# Fitting a nanobody to a MarR family regulator

The starting design is a nanobody that lies against a MarR family DNA-binding transcriptional regulator from Pseudomonadota, meeting it with both framework residues and CDR loops. All structures and binding effects described here are computed predictions, not laboratory measurements.

Target sequence: MTDQSTCTEDLNDLPEADERLARLVRLAARGFNRSLQMRLATQNVTFGQWIFFRILWQEDGLSQRELSDRAHLTEPTAHSALTKMEELGYIVRRNIEGNRRRQHAFLTERGWQLRGLLEPLAIEANEVAVEGLTKDEQINLKRSLAKMIRNLEQDEKDAVRRGIRVPPTKGMGV

Starting nanobody: DVQLQESGGGLVQAGGSLRLSCAASGSTSLGFATGWWRQAPGKEREFVARIVFQSDTRLADSVKGRFTISIDSAENTLALQMNRLKPEDTAVYYCFAVQSELYWGQGTQVTVSS

The two are predicted to dock like this:
């Protein structure tokens, strides 16, 4: 008798059951971001810096424009973040021969070494968030989210094709 | 001061192979990060491949499956094995090394004829 009816059976007793899916996704995203930010702070790394670290660990030596595009940030916002990262000793910015206006960001040794410290923190934040979910639930959740992402990307493409103004992305990228 | 010298460039027909080498003088190592960029006529330099901490490799999407980057630890030389070359691979290839500063070699020409 201490089975389904006392533990997990009636989702209608949860306030989340009445929320639109979009609201729940935003709350979860905020929670993910805060959990990661708490962990990154132990290494004096901001979420914005983490975004650029992820990109540069995959491909070093990108220009500011390439970094802003991949991070989904404006160039002035990316410039400000990269300047701070250089002051902190995580990157150096250098011109590649013949173009003084185009600087490329290269990770320093410290910036590369941080990968071993920071990636485990991101993994831990995800593990905390999915505690109590089975592997099948996690797989199904990923599939559902990926489908939703594709649907919303298509909606934006359709809006552009119809001449509807699409607002620019604001804030930090992903 | 570190000086980098590339070798192994040349003319090759499409589908052929070349192996580039890069040696550092004035140092016993290539630093913690080393690799290759290339510059085609009239274009900016573009990333080709790199190795970090002598083991973590990354290649540009345009060369994945065709190029291999490696370090000969006994000789402290960087190599780029280029297979199934295409005319689009024609460029001057520059090695780089990162230690306290970013260092570049003078480049070696690779020309792929169709």
């Amino acid at each position: 008798m201490t089975d389904q009816s006392t533990c997990t059976e009636d989702l209608n007793d949860l306030p989340e059951a009445d929320e639109r899916l979009a609201r729940l996704v935003r709350l979860a995203a905020r929670g993910f971001n805060r959990s990661l930010q708490m962990r990154l702070a132990t290494q004096n790394v901001t979420f914005g810096q983490w975004i650029f670290f992820r990109i540069l660990w995959q491909e070093d030596g990108l220009s500011q424009r390439e970094l802003s595009d991949r991070a989904h940030l404006t160039e002035p916002t990316a410039h400000s973040a990269l300047t701070k990262m250089e002051e902190l000793g995580y990157i150096v910015r250098r011109n590649i021969e013949g173009n003084r206006r185009r600087q490329h960001a290269f990770l320093t040794e410290r910036g590369w070494q941080l990968r071993g410290l920071l990636e485990p923190l991101a993994i831990e934040a995800n593990e905390v968030a999915v505690e109590g979910l089975t592997k099948d639930e996690q797989i199904n959740l990923k599939r559902s989210l990926a489908k939703m992402i594709r649907n919303l990307e298509q909606d934006e493409k359709d809006a552009v094709r119809r001449g509807i103004r699409v607002p620019p992305t604001k804030g930090m990228g992903v | 001061d570190v000086q980098l010298q590339e070798s192994g460039g040349g003319l090759v027909q499409a589908g052929g192979s070349l192996r580039l080498s890069c040696a550092a003088s004035g140092s016993t190592s290539l630093g913690f990060a080393t690799g290759w960029w290339r510059q085609a006529p009239g274009k900016e330099r573009e990333f080709v491949a790199r190795i970090v901490f002598q083991s973590d490799t990354r290649l540009a999407d345009s060369v994945k499956g065709r190029f291999t980057i490696s370090i000969d630890s006994a000789e402290n030389t960087l190599a780029l094995q280029m297979n199934r070359l295409k005319p689009e691979d024609t460029a001057v290839y520059y090695c780089f090394a990162v230690q306290s500063e970013l260092y570049w070699g003078q480049g070696t020409q690779v020309t792929v004829s169709s």

Numbering runs sequentially along each chain rather than by an antibody scheme. The binder's F32 in CDR1 and R50, V52 and F53 in CDR2 gather around W112 on a target helix. CDR3 meets the target's strand residues R94 and F106, while the framework rests against the target loop carrying I96, E97 and R102. Each candidate is made from the running best, initially this design, and compared with it.

## The polar edge of CDR2

Binder R58 hydrogen-bonds to the backbone and side chain of target Q58. What does R58→K do?

The substitution is predicted to be neutral, and the running best stays. Lysine still lies against target Q58 without the hydrogen bonds, which suggests that they contribute little.

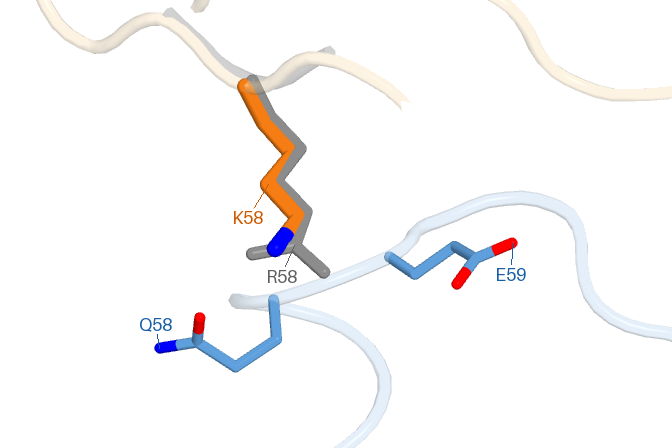
R58→K beside target Q58 and E59, with the old side chain in gray, the new one in orange and target residues in blue. In every panel, a dashed line is a polar contact in that particular model; some don't hold up in repeat predictions, and the text doesn't count them.

Nearby, binder D56 forms a salt bridge with target R115. How does D56→S/R58→Y fare, changing both this residue and the partner of target Q58?

It ranks lower, and the model cannot place the binder reliably. Serine lacks the charge for a salt bridge, a plausible cause, though the tyrosine may share the blame.

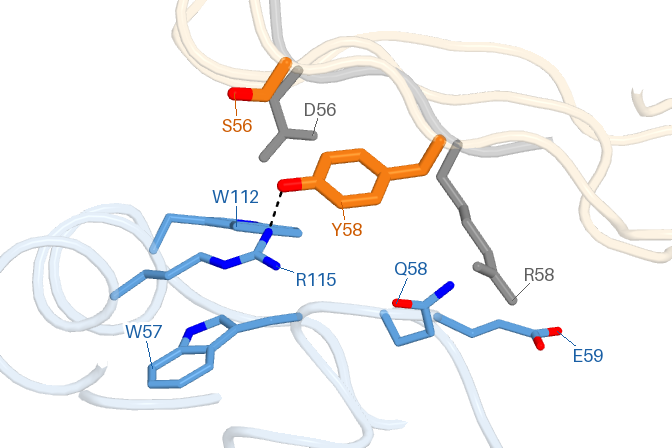
D56→S/R58→Y with target W57, Q58, E59, W112 and R115.

## CDR3 and the target's strands

Binder L102 rests against target R94 and F106. What follows from D56→L/L102→E, which also replaces the acid facing target R115?

The modelled interaction gets much weaker, with no dependable placement. Glutamate might seem a match for target R94, but it also brings charge to a nonpolar ring. That, the missing CDR2 salt bridge, or both could explain the loss.

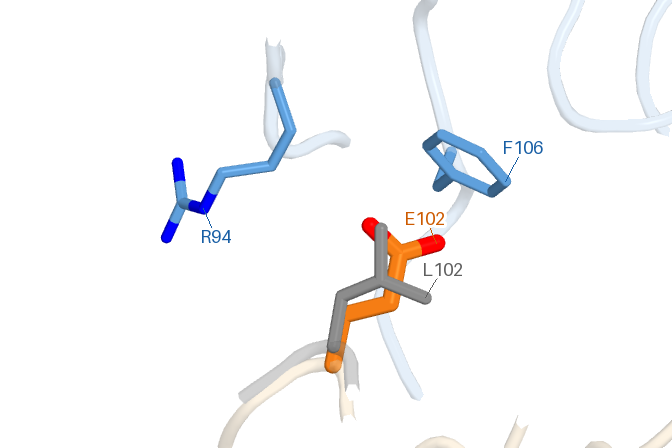
L102→E near target R94 and F106, with the variant laid onto the earlier design's pose.

Binder E101 makes a salt bridge with target R94. How does the design respond to E101→P?

The result is a large predicted loss, and the binder's position becomes uncertain. Proline removes the negative charge and restricts the backbone, so it may disturb both the pairing and the shape of CDR3.

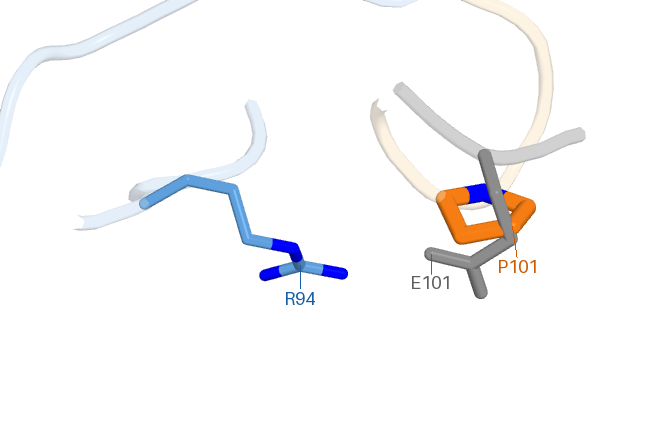
E101→P beside target R94.

What about L102→V alone, which shortens the binder side chain touching target R94 and F106?

This candidate ranks higher and becomes the running best. Valine keeps both contacts, while target F106 gains binder W104 as a neighbor and loses binder W37. A smaller, still nonpolar residue may let the surrounding rings settle more comfortably.

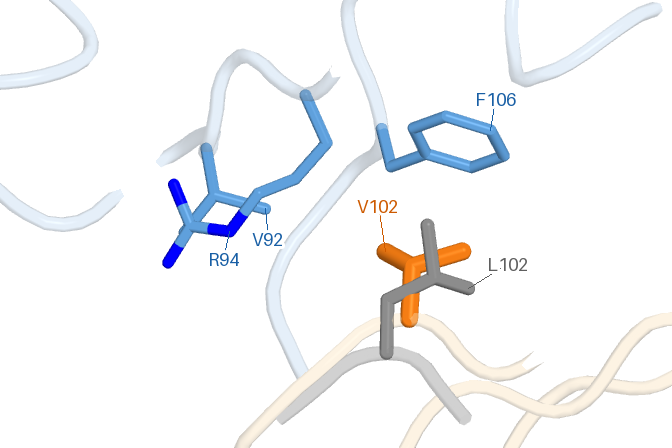
L102→V among target V92, R94 and F106.

## Around the target's W112

Binder R50 hydrogen-bonds to the backbone of target W57 and lies against W112, close to the like charge of target R115. Binder F53 covers target E109, W112 and Q113. What is the effect of R50→K/F53→Y?

By the model, this candidate is much less likely to bind, and no clear arrangement emerges. Both substitutions look conservative, but lysine lacks arginine's flat, hydrogen-bonding head, and tyrosine adds a hydroxyl that needs room. Either could matter.

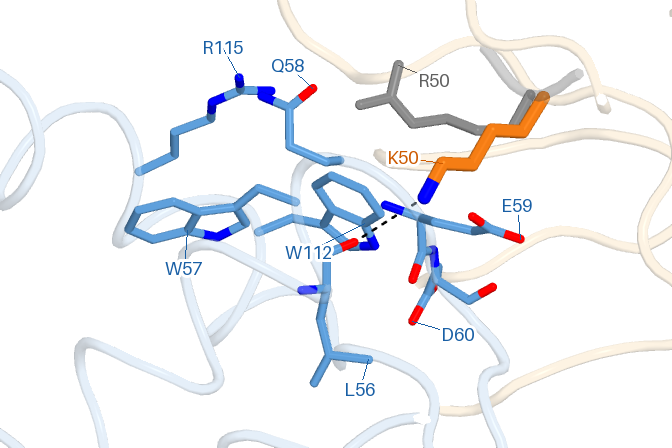
R50→K with target L56, W57, Q58, E59, D60, W112 and R115.

F53→L exchanges the binder's ring over target E109, W112 and Q113 for a branched hydrocarbon. Where does it rank?

It ranks far lower, and its contacts cannot be read with confidence. Since leucine is also nonpolar, the site probably depends on phenylalanine's size or flat face as well as its hydrophobicity.

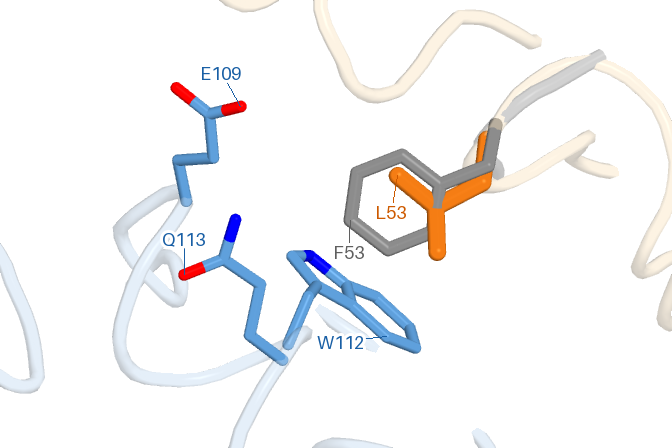
F53→L near target E109, W112 and Q113, with the variant superimposed on the earlier design's pose.

In CDR1, binder A33 only grazes target W112. What happens with A33→P?

The modelled interaction gets stronger, and the proline is carried forward. It nestles against target E109 and W112, and binder W37 and V98 pick up contact with target F106. Meanwhile, binder F32 leaves target T108 and W112, and binder F47 leaves target E59. The proline ring may fill space beside the helix while steadying its own loop.

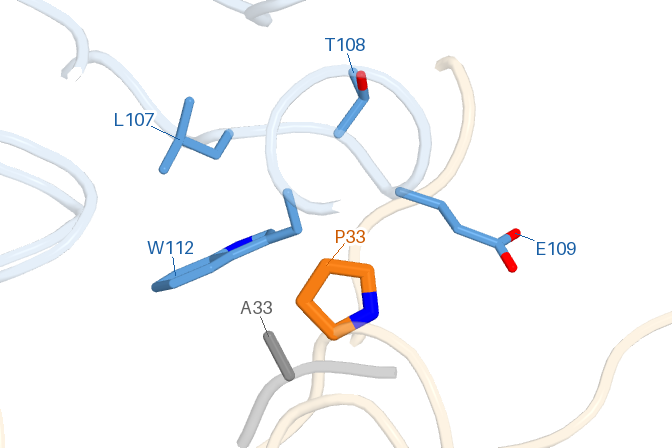
A33→P beside target L107, T108, E109 and W112.

## CDR2 and its neighbors

Binder D56 pairs with target R115, while F96 in CDR3 just brushes target F106. How does D56→P/F96→M turn out?

It is predicted to be strongly deleterious. Methionine makes fuller contact with target F106, but proline hardly reaches target R115, and binder F53 comes away from target W112 and Q113. Disruption in CDR2 seems to outweigh the new contact, although the substitutions are not tested separately.

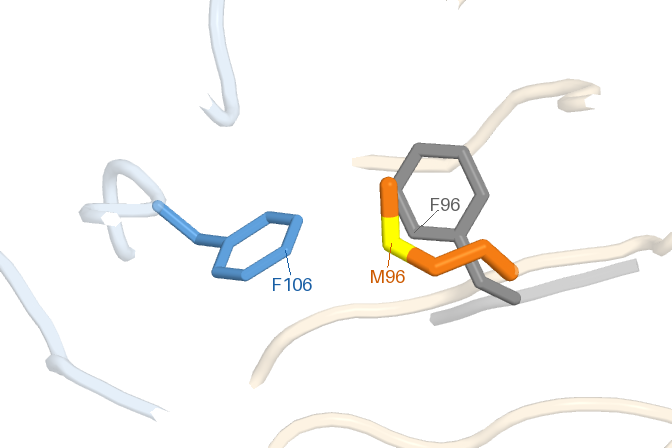
F96→M beside target F106.

Binder Q99 sits lightly by target V92 and T108, and binder R50 touches target W57 and W112 near the positive R115. What does R50→M/Q99→H bring?

It brings a large predicted loss and an unresolved binding position. Methionine would relieve any repulsion from target R115, but cannot donate the hydrogen bond to the W57 backbone. That may be a poor trade, though the histidine's part is unknown.

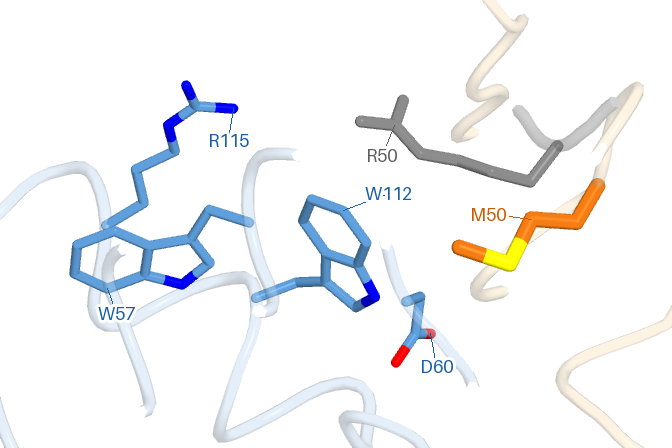
R50→M with target W57, D60, W112 and R115.

With P33 and V102 now in the binder, its R58 still hydrogen-bonds to the backbone of target Q58. How does R58→K behave in this setting?

The ranking is again about level, so the running best keeps arginine. Lysine only skims target Q58, another sign that close side-chain contact here is dispensable.

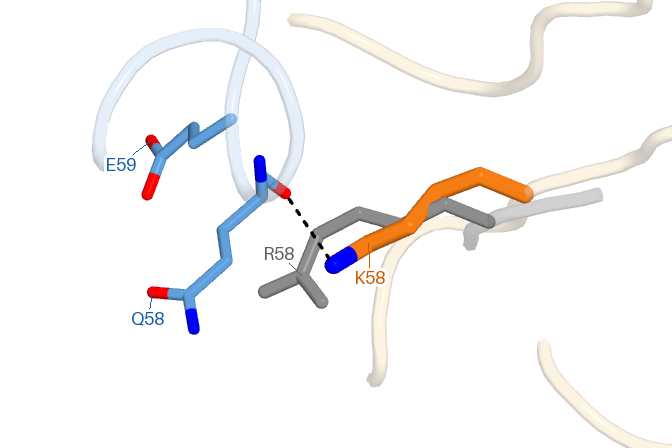
R58→K next to target Q58 and E59.

D56→N gives the binder's salt-bridge partner for target R115 a similar shape without the charge. What does the model make of it?

The modelled interaction gets weaker. Asparagine makes only glancing contact with target W112 and R115, and the salt bridge is gone. Because this substitution stands alone, it is the clearest evidence that the negative charge itself is useful.

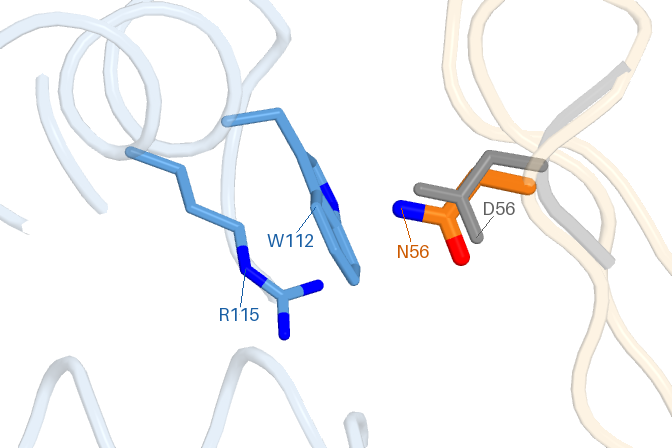
D56→N near target W112 and R115.

Binder P33 lies against target E109 and W112, while binder R50 contacts target W57 and W112 beside R115. What comes of P33→A/R50→D, restoring the alanine and reversing the charge?

This candidate ranks far lower and has no trustworthy placement. Undoing the proline probably costs something. Aspartate could in principle attract target R115, but it is short and unlikely to replace arginine's hydrogen bond or its contact with the tryptophan.

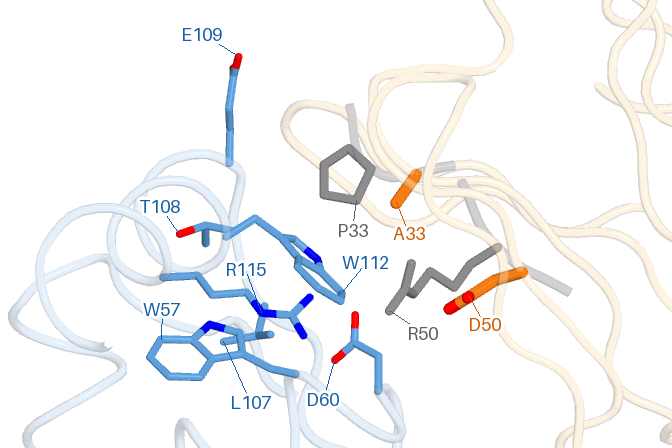
P33→A/R50→D with target W57, D60, L107, T108, E109, W112 and R115.

Binder R50 and V52 both lean on target W112, and binder F96 lies at the fringe of target F106. How does redistributing their bulk with R50→A/V52→F/F96→L play out?

Binding becomes much less likely, by the model, which settles on no clear arrangement. Alanine may leave a gap and phenylalanine may crowd the tryptophan, but no single substitution can be held responsible.

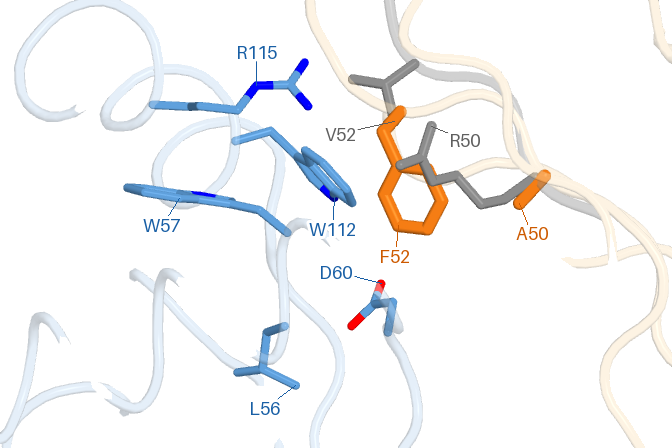
R50→A/V52→F near target L56, W57, D60, W112 and R115, with the variant overlaid on the earlier design's pose.

What happens when R58→P replaces the binder arginine that hydrogen-bonds to the backbone of target Q58?

The predicted loss is large. Proline makes no lasting target contact, binder F32 loses target E109, and binder R50 now touches target D60 and is no longer close to R115. Since lysine is tolerated with little contact, the likely trouble is proline's backbone constraint, perhaps together with the lost positive charge.

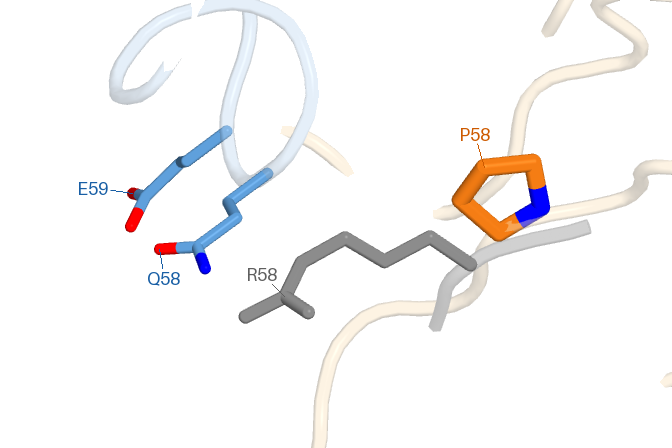
R58→P beside target Q58 and E59.

## CDR3 between strand and helix

Binder Q99 has only faint contact with target V92 and T108, while binder E101 lies along target R94 in a salt bridge. Where does Q99→R/E101→D land?

It ranks higher, and both substitutions join the running best. Aspartate preserves the contact and salt bridge with target R94, and arginine remains as loosely engaged as glutamine was. Elsewhere, binder R45 gains contact with target E97, and binder F32 loses target E109. These shifts do not clearly explain the predicted gain.

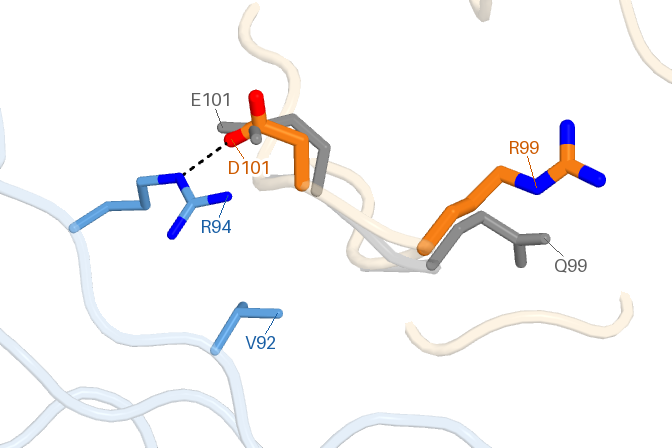
Q99→R/E101→D with target V92 and R94.

Binder Q54 has no consistent target contact, binder R58 hydrogen-bonds to the backbone of target Q58, and binder V98 touches target F106 and T108. What results from Q54→G/R58→K/V98→A?

The combination is predicted to be beneficial and is carried forward. Lysine keeps the hydrogen bond, and alanine retains target T108 but not F106. Binder R99 now forms both a backbone-to-backbone hydrogen bond and a salt bridge with target E109, and binder R45 gains a salt bridge with target E97. Binder P33, W37 and E44 lose their packing against target T108, I96 and N99, respectively. The smaller alanine may let CDR3 approach the helix, but the credit belongs to the set.

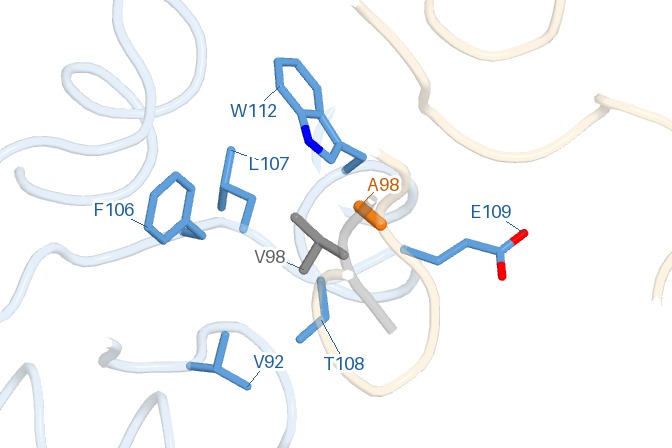
V98→A among target V92, F106, L107, T108, E109 and W112.

## The interface as a whole

The best design overall carries A33→P/Q54→G/R58→K/V98→A/Q99→R/E101→D/L102→V. It ranks far higher than the start, and its interface is predicted with confidence.

Final nanobody: DVQLQESGGGLVQAGGSLRLSCAASGSTSLGFPTGWWRQAPGKEREFVARIVFGSDTKLADSVKGRFTISIDSAENTLALQMNRLKPEDTAVYYCFAARSDVYWGQGTQVTVSS

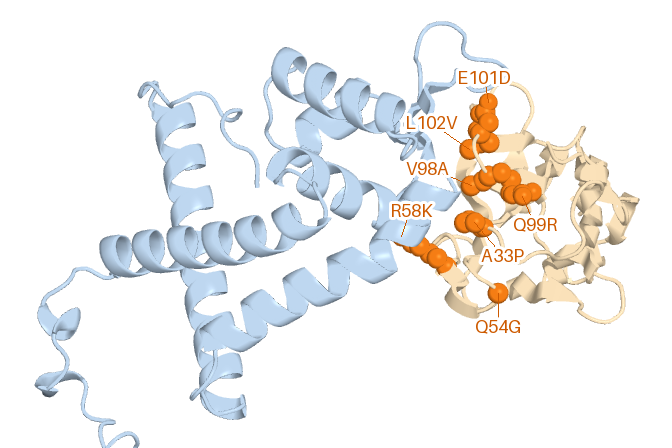
The whole final complex, with the target in pale blue, the binder in pale orange and side chains that differ from the start as orange spheres.

Around the target's W112, the predictions favor a close-fitting cluster of binder residues: proline at 33, arginine at 50, valine at 52 and phenylalanine at 53. Single substitutions support the proline and phenylalanine. Every candidate replacing binder R50 ranks far lower despite the like charge nearby, although each carries other substitutions too.

Over the target's strands, the model prefers compact, nonpolar valine at binder position 102, with framework W37 and W104 also meeting target F106. Complementary charges surround these patches. Binder D56 pairs with target R115, an acid at binder 101 with target R94, and binder R99, beside a small A98, with target E109. Framework E44 and R45, never varied here, pair with target R102 and E97. Binder position 58 accepts arginine or lysine.

The predictions argue against removing the binder's acids at 56 and 101, replacing its ring at 53 with leucine, or putting proline at 58 or 101. Proline at 56 and a charge at 102 are also suspect, though seen only in combinations. The favored designs keep the CDR2 contacts and salt bridges while refining the fit of CDR1 and CDR3.